# A helical minibinder on a B30.2/SPRY domain

Our target is a B30.2/SPRY domain-containing protein from the turtle group Durocryptodira, and the sequence we use may cover just one domain. Its site is a surface of strands and loops that mixes aromatic side chains with polar and charged ones.

Here is the target: MEQLLFSPAGFSLSAEDVTLDPDTAHPSLTLSKDRRSVTATNTRLALANHPGRFDIYSCVLGSAGYISGMHYWDVEVAGTGGWALGVTRESASRKGWFNFSPEQGTLAIQLSMGQYREVTAEWSPLDLPQSPSKIRVYLDYEGGVVCFYDADTMALIHAFTSSFQGKIYPFFWGDGELEGVGGCRLPAVR

And here is the starting binder, 66 residues long: QSIKQIINMIFNRMYVTKRDYRMVKQERKENEGSEAEEDLKEEEKELKELLDILKEMFDELAEELQ

A model of the two together, with the target as the first chain:
């Protein structure tokens, strides 16, 4: 395992306490009461319209955005369904049809149709040695980097470089009903 | 547009269509015998037809990529 971000010699970073923002959640998503879990549902929730709510894609954002510094959070991925996770810009589209990509403002990886992929226009596959059950997302705002690690082994899954501007939010997508139940869970930070 | 980009676009549309089909199907079942049922049946049919087309396109392109 490469030791780029967490040194035993005394440098450490505390996990962010990420919770999900229900005002951004697509109506097909169910959030847990503590706002740490999201799963798909076949019953549309009766949610008030909100200018920040996704209306086509089954996505939800973290409640806090970042404008500086280094941050990480862990995401448990459950079931056999599809998911995506990463970060997105505050200014990125939330309404209507669009494709997710770094150019659109979203830096994410996904599991879809049994294949791990970058969320890019090229939709490139990622070859992972093992299927992760927990993924660490690391954001270095000033460094312009988002990294994804298997949180159990700290093996690097993927990295993006970008020039960040404005707030950067944790990003989640999920709906695995036809591929099984998929969901994401944000462990409580202690 | 590369073939991978086209496959990705089709996947995204197929995913949303699958979700919407499931939701309309559930809503129709909850509204059996009501005034809304016939409109929901037509919407369900349209989504199913679109989903079948998208699945066929996706499978053909994904197979060629392998």

The structures, and whether each change helps or hurts binding, are computed predictions that no measurement has confirmed.

In each round, a script mutates the best design so far, which we call the parent sequence. Every mutation is in the binder.

## The face of the first helix

Round 1 is Gln5Arg/Arg13Phe/Arg19Met/Phe58Ile. In the binder, Gln5 hydrogen-bonds to target Glu122, Arg13 lies against target Trp97, and Phe58 reaches from the second helix to target Met113 and Trp123. Binder Arg19 rests on the target's His26 and Ser28 and hydrogen-bonds to its Ser58 and Ile56 backbone.

This variant is predicted to bind far worse, and it cannot be placed reliably on the target. Methionine cannot reproduce arginine's hydrogen bonds, a plausible cause, although any of the mutations could contribute.

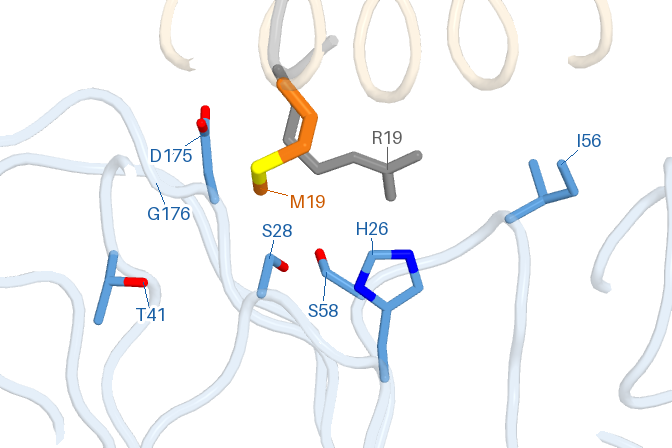
Arg19Met is shown near target His26, Ser28, Ile56 and Ser58, with the old side chain gray, the new one orange and target residues blue. Each close-up shows one of several predicted models, with close polar atoms joined by dashes; some don't hold up in repeat predictions, and the text doesn't count them.

Round 2 brings Gln5Met/Asn8Asp/Phe11Met/Arg22Asp. Besides Gln5, this replaces binder Asn8, which hydrogen-bonds to target Trp123 and the Thr120 backbone, and Phe11, which covers target Ser112, Met113 and Trp123. Binder Arg22 bonds to target Asn42 and lies beside Glu177.

Predicted binding is much worse, with no dependable pose. One suspect is the new acid at position 22, which could repel target Glu177.

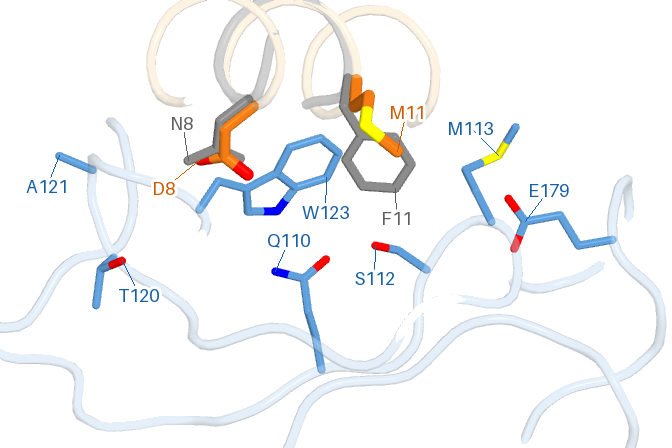
Asn8Asp and Phe11Met are overlaid on the earlier pose, near target Ser112, Met113, Thr120 and Trp123.

In round 3 we have Ser2Asn/Met9Arg/Phe11Tyr/Arg13Met. Binder Ser2 hydrogen-bonds to target Glu122, Met9 grazes target Asn99, and Phe11 and Arg13 meet target Trp123 and Trp97 respectively.

The prediction is about the same, so the parent sequence stays. Binder Asn2 has no lasting contact, the other new residues keep their predecessors' partners, and Gln26 settles against target Asn42. The bond from Ser2 seems dispensable.

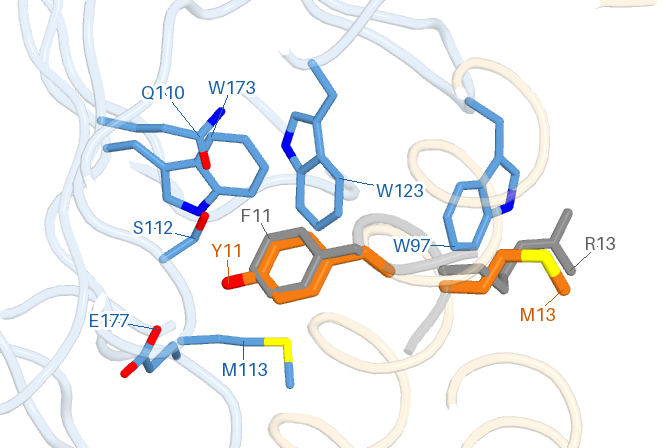
Phe11Tyr and Arg13Met appear with target Trp97, Ser112, Met113 and Trp123.

Round 4 tries Tyr15Met/Val16Met/Lys18Phe/Arg22Glu. Binder Tyr15 lies on target Trp173 and bonds to the backbone of Gly174 and Asp175. Binder Val16 nestles among target Ile56, Tyr57 and Trp97, while Lys18 and Arg22 both touch target Leu178.

The design is predicted to bind far worse, and its placement is uncertain. Lost backbone bonds, crowding at position 16 and another acid at 22 are all possible reasons.

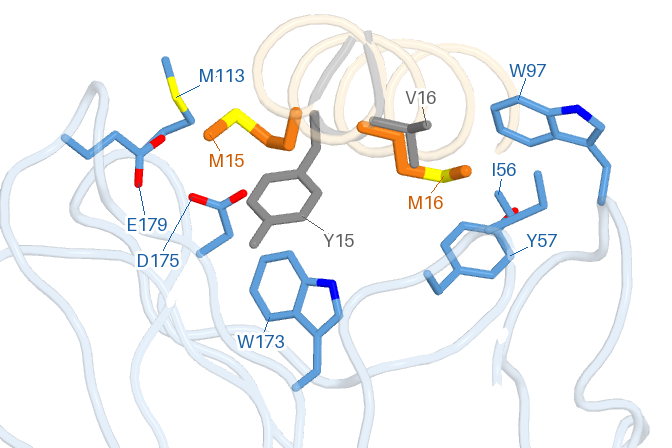
Tyr15Met and Val16Met are laid onto the earlier pose, beside target Ile56, Tyr57, Trp97, Trp173 and Asp175.

Round 5 is Arg13Pro/Arg19Glu/Gln26Arg. It changes the arginine on target Trp97, the arginine bonded to target Ile56 and Ser58, and a glutamine that brushes target Asn42 and Thr43.

Again we get far worse predicted binding and no trustworthy structure of the complex. Proline may disrupt the helix, and glutamate cannot donate hydrogen bonds as arginine does.

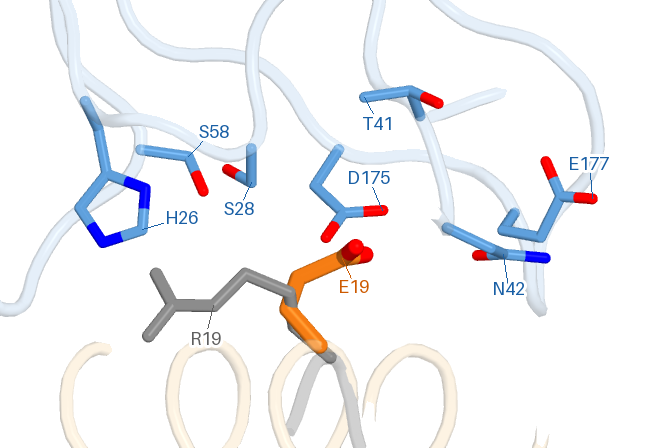
Arg19Glu is overlaid on the earlier pose, among target His26, Ser28, Ser58 and Asp175.

## Around the target's tryptophans

Round 6 makes a single mutation, Arg13Tyr, in the residue leaning on target Trp97.

Predicted binding is essentially unchanged, and the mutation is not kept. Tyrosine also leans on Trp97. Elsewhere, binder Arg22 gains contact with target Gly176, and Tyr15 loses its bond to target Gly174. Position 13 apparently does not need a positive charge.

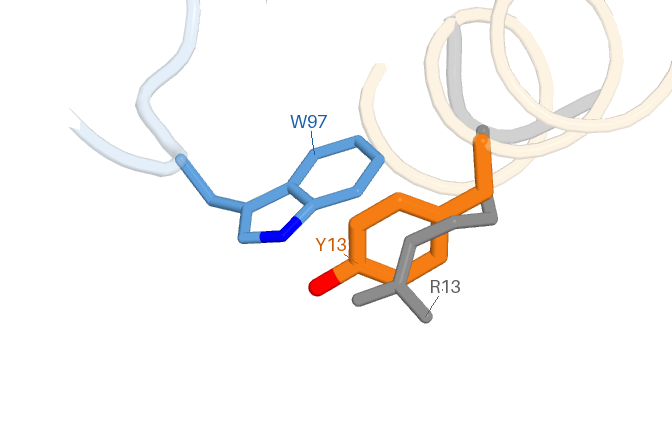
Arg13Tyr is shown beside target Trp97.

Round 7 combines Ser2Asp/Phe11His/Asn12Arg/Arg19Ala. Binder Asn12 only skims target Tyr57, Trp97 and Asn99. Binder Ser2 bonds to target Glu122, Phe11 touches target Trp123, and Arg19 bonds to target Ile56 and Ser58.

This one is predicted to bind far worse, with no reliable pose to inspect. Alanine removes nearly all of the Arg19 side chain, which may explain it, though the other mutations remain suspects.

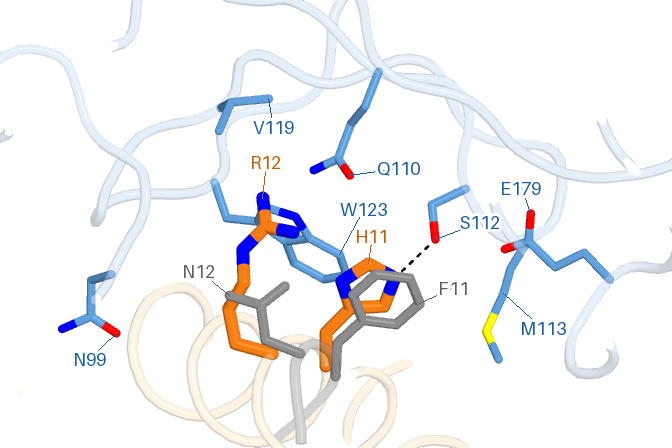
Phe11His and Asn12Arg appear near target Asn99, Ser112, Met113 and Trp123.

## The target's Arg44 loop and Asp175 patch

Round 8 is Met9Asn/Tyr15Leu/Met23Ile. Binder Met9 is at the fringe by target Asn99, Tyr15 sits on target Trp173 and Asp175, and Met23 touches target Ser28, Asn42 and Arg44.

The variant is predicted to bind better and becomes the parent sequence. Binder Ile23 lies along target Asn42, Thr43 and Arg44, and Asn9 remains peripheral. Leu15 touches target Asp175 but gives up the tyrosine's hydrogen bonds. Meanwhile, binder Arg19 gains a bond to target His26, and Arg22 one to the target's Glu177 backbone. Perhaps the helix seats better against these loops, but we cannot credit any one mutation.

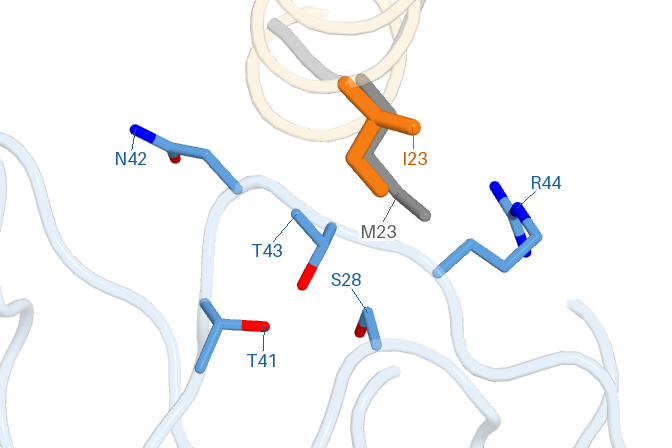
Met23Ile is shown with target Ser28, Asn42, Thr43 and Arg44.

Round 9 applies Gln5Arg/Leu15Phe/Ile23Glu to that new parent sequence, where Gln5 touches target Ala121, Leu15 target Asp175, and Ile23 the target's Arg44 loop.

Binding is predicted to be far worse. Yet binder Glu23 forms a salt bridge with target Arg44, Phe15 adds target Met113 and Trp173, and Arg5 still touches target Ala121. The cost may lie elsewhere, since binder Asn8 and Arg22 lose bonds to the target backbone, but the contacts do not clearly explain it. Notice that a new salt bridge guarantees nothing.

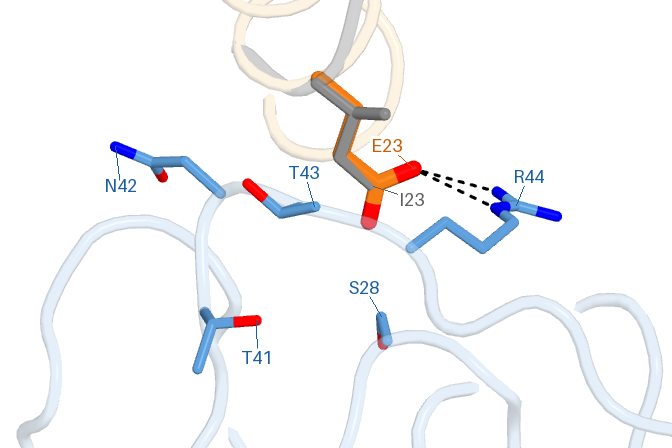
Ile23Glu appears beside target Asn42, Thr43 and Arg44.

Round 10 is Ile7Ala/Phe11Ala/Arg13Lys/Leu15His. Binder Ile7 and Phe11 both rest on target Trp123, Arg13 on target Trp97, and Leu15 on target Asp175.

This design is predicted to bind better, and all four mutations carry forward. Binder His15 hydrogen-bonds to target Ser112 and Asp175 while fitting against Met113 and Trp173. Both alanines still reach target Trp123, Lys13 keeps target Trp97, and binder Met14 now meets target Met113.

A compact polar ring plausibly suits this partly polar patch, although histidine is not tested alone. The backbone bonds lost in round 9 disappear here too, so their loss is unlikely to be the whole explanation there.

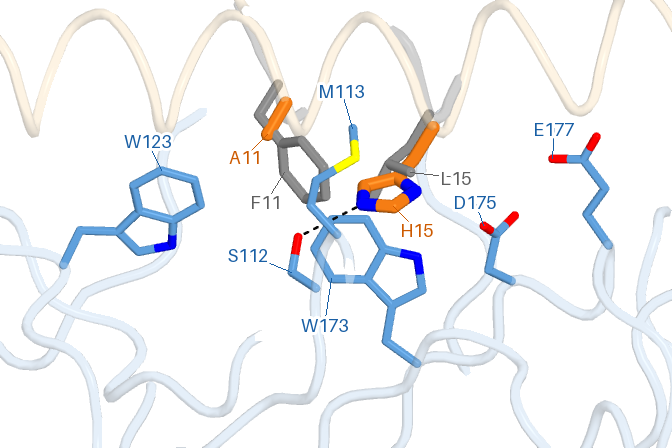
Leu15His and Phe11Ala are shown among target Ser112, Met113, Trp123, Trp173 and Asp175.

## The binder's loop and the flanks of the site

Round 11 makes Glu35Asp, in a binder loop with no persistent contact with the target.

The prediction hardly moves, and we keep the parent sequence. Aspartate makes no lasting contact either, as we might expect for a conservative change away from the interface.

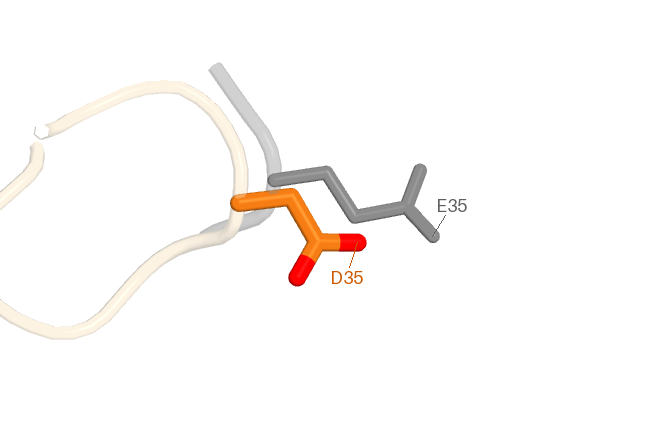
Glu35Asp is shown with no target residue near enough to draw.

Round 12 brings Lys4His/Ala11Leu/Arg22Gln. Binder Lys4 touches target Glu122, and Ala11 target Trp123. Binder Arg22 hydrogen-bonds to the target's Asn42 and Asp175 backbone and forms a salt bridge with its Glu177.

The result is far worse predicted binding, without a credible pose. Glutamine is shorter than arginine and uncharged, so losing that salt bridge is a reasonable guess at the cause.

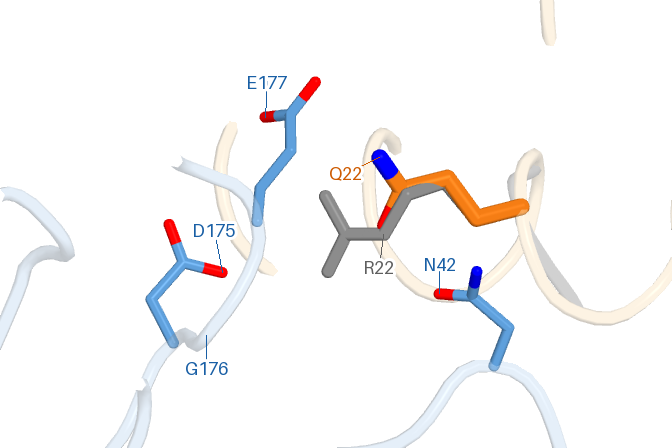
Arg22Gln is laid onto the earlier pose, near target Asn42, Asp175, Gly176 and Glu177.

Round 13 is Met14Val, at a residue lying against target Met113.

With this mutation alone, the design is predicted to bind better, and it becomes the parent sequence. Valine touches the same target residue, so the contacts do not explain the gain. Possibly a short, less flexible side chain gives up less freedom on binding.

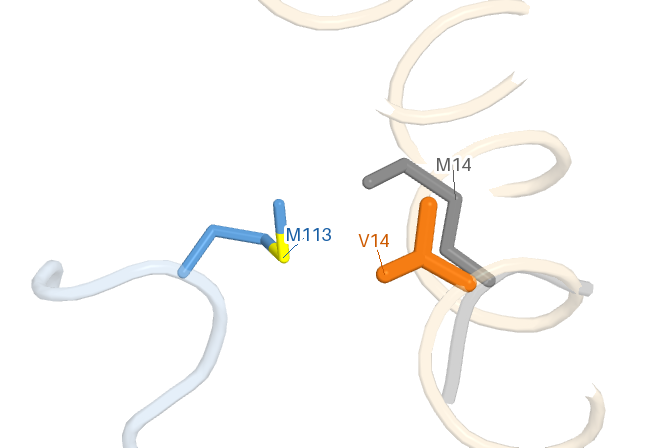
Met14Val appears next to target Met113.

## The middle of the interface

Round 14 tries Asn9Met/Lys13Leu/Arg19Lys. Binder Asn9 grazes target Asn99, Lys13 lies on target Trp97, and Arg19 still bonds to target Ser58 and the Ile56 backbone.

The variant is predicted to bind far worse. Positions 9 and 13 keep their partners, while binder His15 shifts its packing from target Trp173 to Asp175. Lys19 stays by target His26, Ser28 and Ser58, but the arginine's hydrogen bonds are gone. This suggests that charge is not enough here, and that arginine's branched, hydrogen-bonding tip matters.

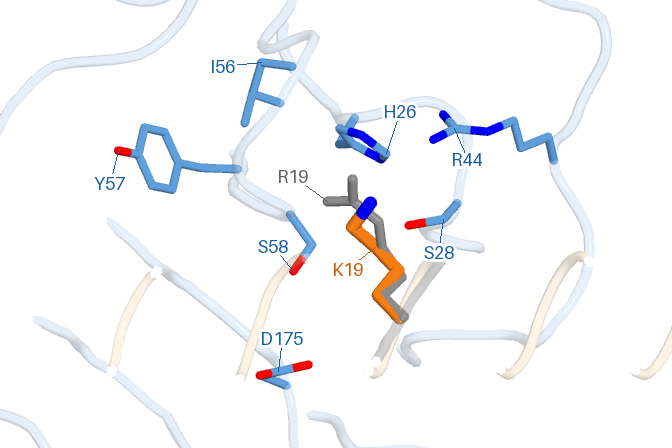
Arg19Lys is shown with target His26, Ser28, Arg44, Ile56 and Ser58.

Round 15 is Asn9Leu/Lys13Phe/His15Trp. We revisit the positions by target Asn99 and Trp97, and replace the histidine bonded to target Ser112 and Asp175.

Predicted binding is worse. Binder Leu9 and Phe13 keep the same neighbors. Trp15 spreads over target Gly82, Trp83, Ser112, Trp173 and Asp175, but without the histidine's hydrogen bonds. Broader contact seems a poor substitute for them.

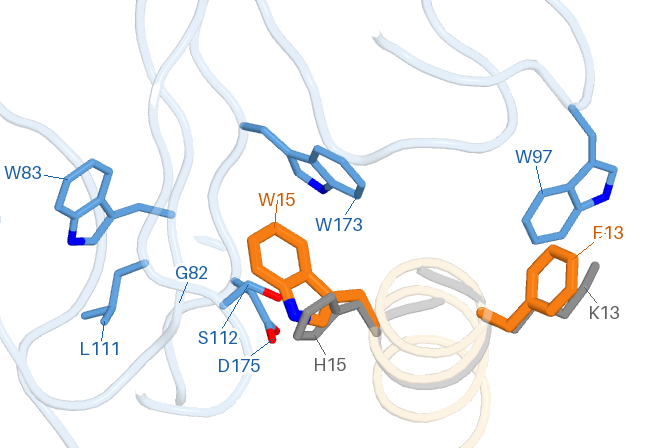
His15Trp and Lys13Phe appear among target Trp83, Trp97, Ser112, Trp173 and Asp175.

## From the target's Glu122 across to its Asn42

Round 16 combines Lys4Glu/Ala11Gln/Ile23Arg/Phe58Trp. Binder Lys4 touches target Glu122, Ala11 and Phe58 share target Met113 and Trp123, and Ile23 meets target Asn42 and Arg44.

It is predicted to bind about as well as the parent sequence, which stays. Binder Glu4 and Trp58 retain the old contacts, and Gln11 adds a hydrogen bond to target Ser112. Arg23 puts a positive charge beside target Arg44, which loses its salt bridge to binder Asp20. Gains and losses may be cancelling.

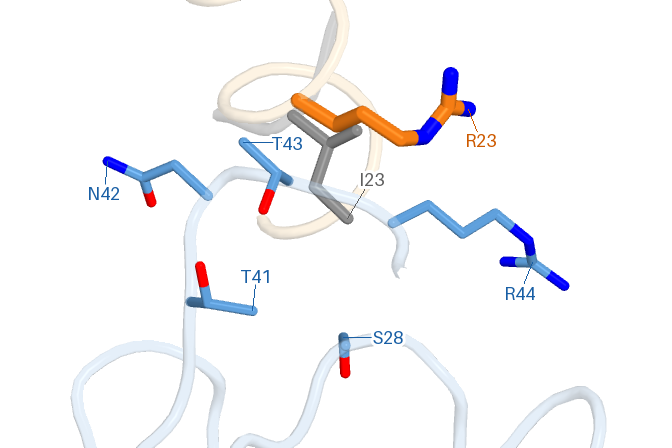
Ile23Arg is shown near target Asn42, Thr43 and Arg44.

Round 17 makes only Lys4Tyr, again at the residue resting on target Glu122.

The mutant is predicted to bind worse. Tyrosine makes just glancing contact with target Glu122 and Trp123. Since glutamate is tolerated here in round 16, albeit with other mutations, lost packing seems a likelier reason than lost charge.

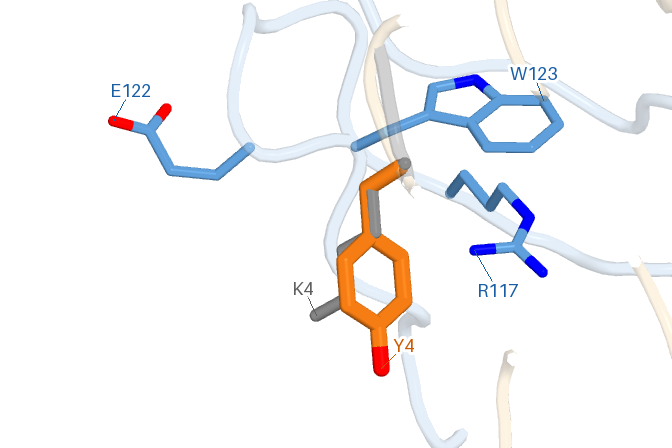
Lys4Tyr appears with target Arg117, Glu122 and Trp123.

Round 18 is Asn8Leu/Asn12Leu/Arg19Lys/Arg22Lys. Binder Asn8 bonds to target Trp123, Asn12 touches target Tyr57, and Arg19 bonds to target Ile56 and Ser58. Binder Arg22 now forms a salt bridge with target Asp175 and bonds to the Gly176 backbone.

We see far worse predicted binding, and the pose is unresolved. Leucine side chains cannot hydrogen-bond and lysine only partly imitates arginine, so several polar contacts probably go together.

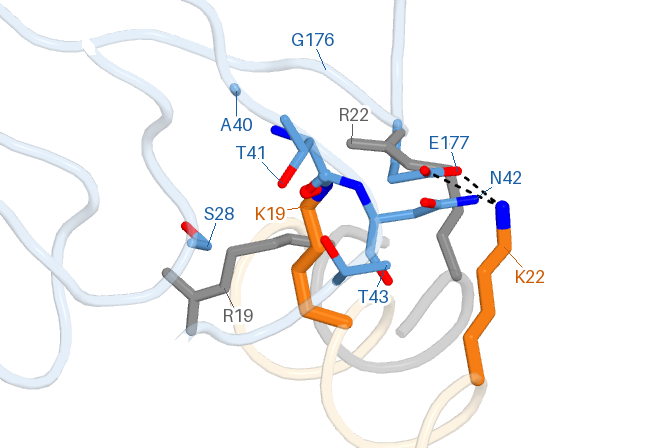
Arg19Lys and Arg22Lys are shown near target Ser28, Asn42, Gly176 and Glu177.

## The interface as a whole

The best design is the one from round 13, and it is predicted to bind far better than the start. It carries Ile7Ala/Met9Asn/Phe11Ala/Arg13Lys/Met14Val/Tyr15His/Met23Ile.

Here is its sequence: QSIKQIANNIANKVHVTKRDYRIVKQERKENEGSEAEEDLKEEEKELKELLDILKEMFDELAEELQ

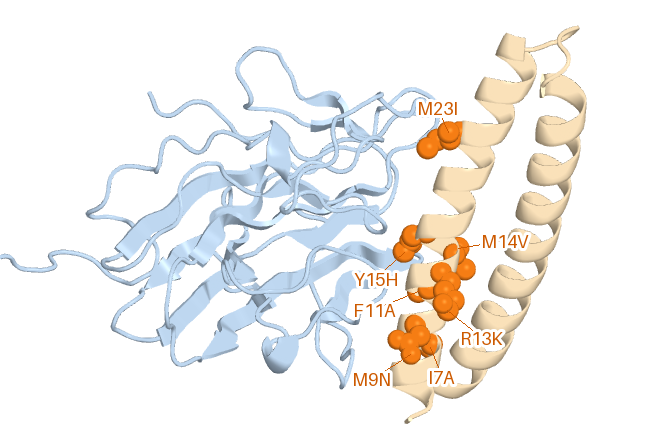
The final complex is shown with the target pale blue, the binder pale orange and side chains that differ from the start as orange spheres.

So what does this target want? The predictions favor a helix with histidine at position 15, bonding to target Ser112 and Asp175, and arginines at 19 and 22. Binder Arg19 reaches target Ile56 and Ser58, and Arg22 the acidic stretch around target Asp175. Every variant replacing either arginine is predicted to bind far worse, even with lysine, although each carries other mutations too.

Around these, the favored design has compact nonpolar residues: alanines at 7 and 11 on target Trp123, valine at 14 on target Met113, valine at 16 by target Tyr57 and Trp97, and isoleucine at 23 on the target's Arg44 loop. Only Val14 has its predicted benefit isolated, and position 11 also accepts larger residues. Binder Asn8 and Phe58 flank target Trp123, Asp20 pairs with target Arg44, and position 13 tolerates several side chains on target Trp97.

The predictions argue against tyrosine at 4 and, less directly, against bulky rings at 15, an acid at 22 or 23, and proline within the helix. Above all, they favor preserving the central hydrogen bonds over simply covering more surface.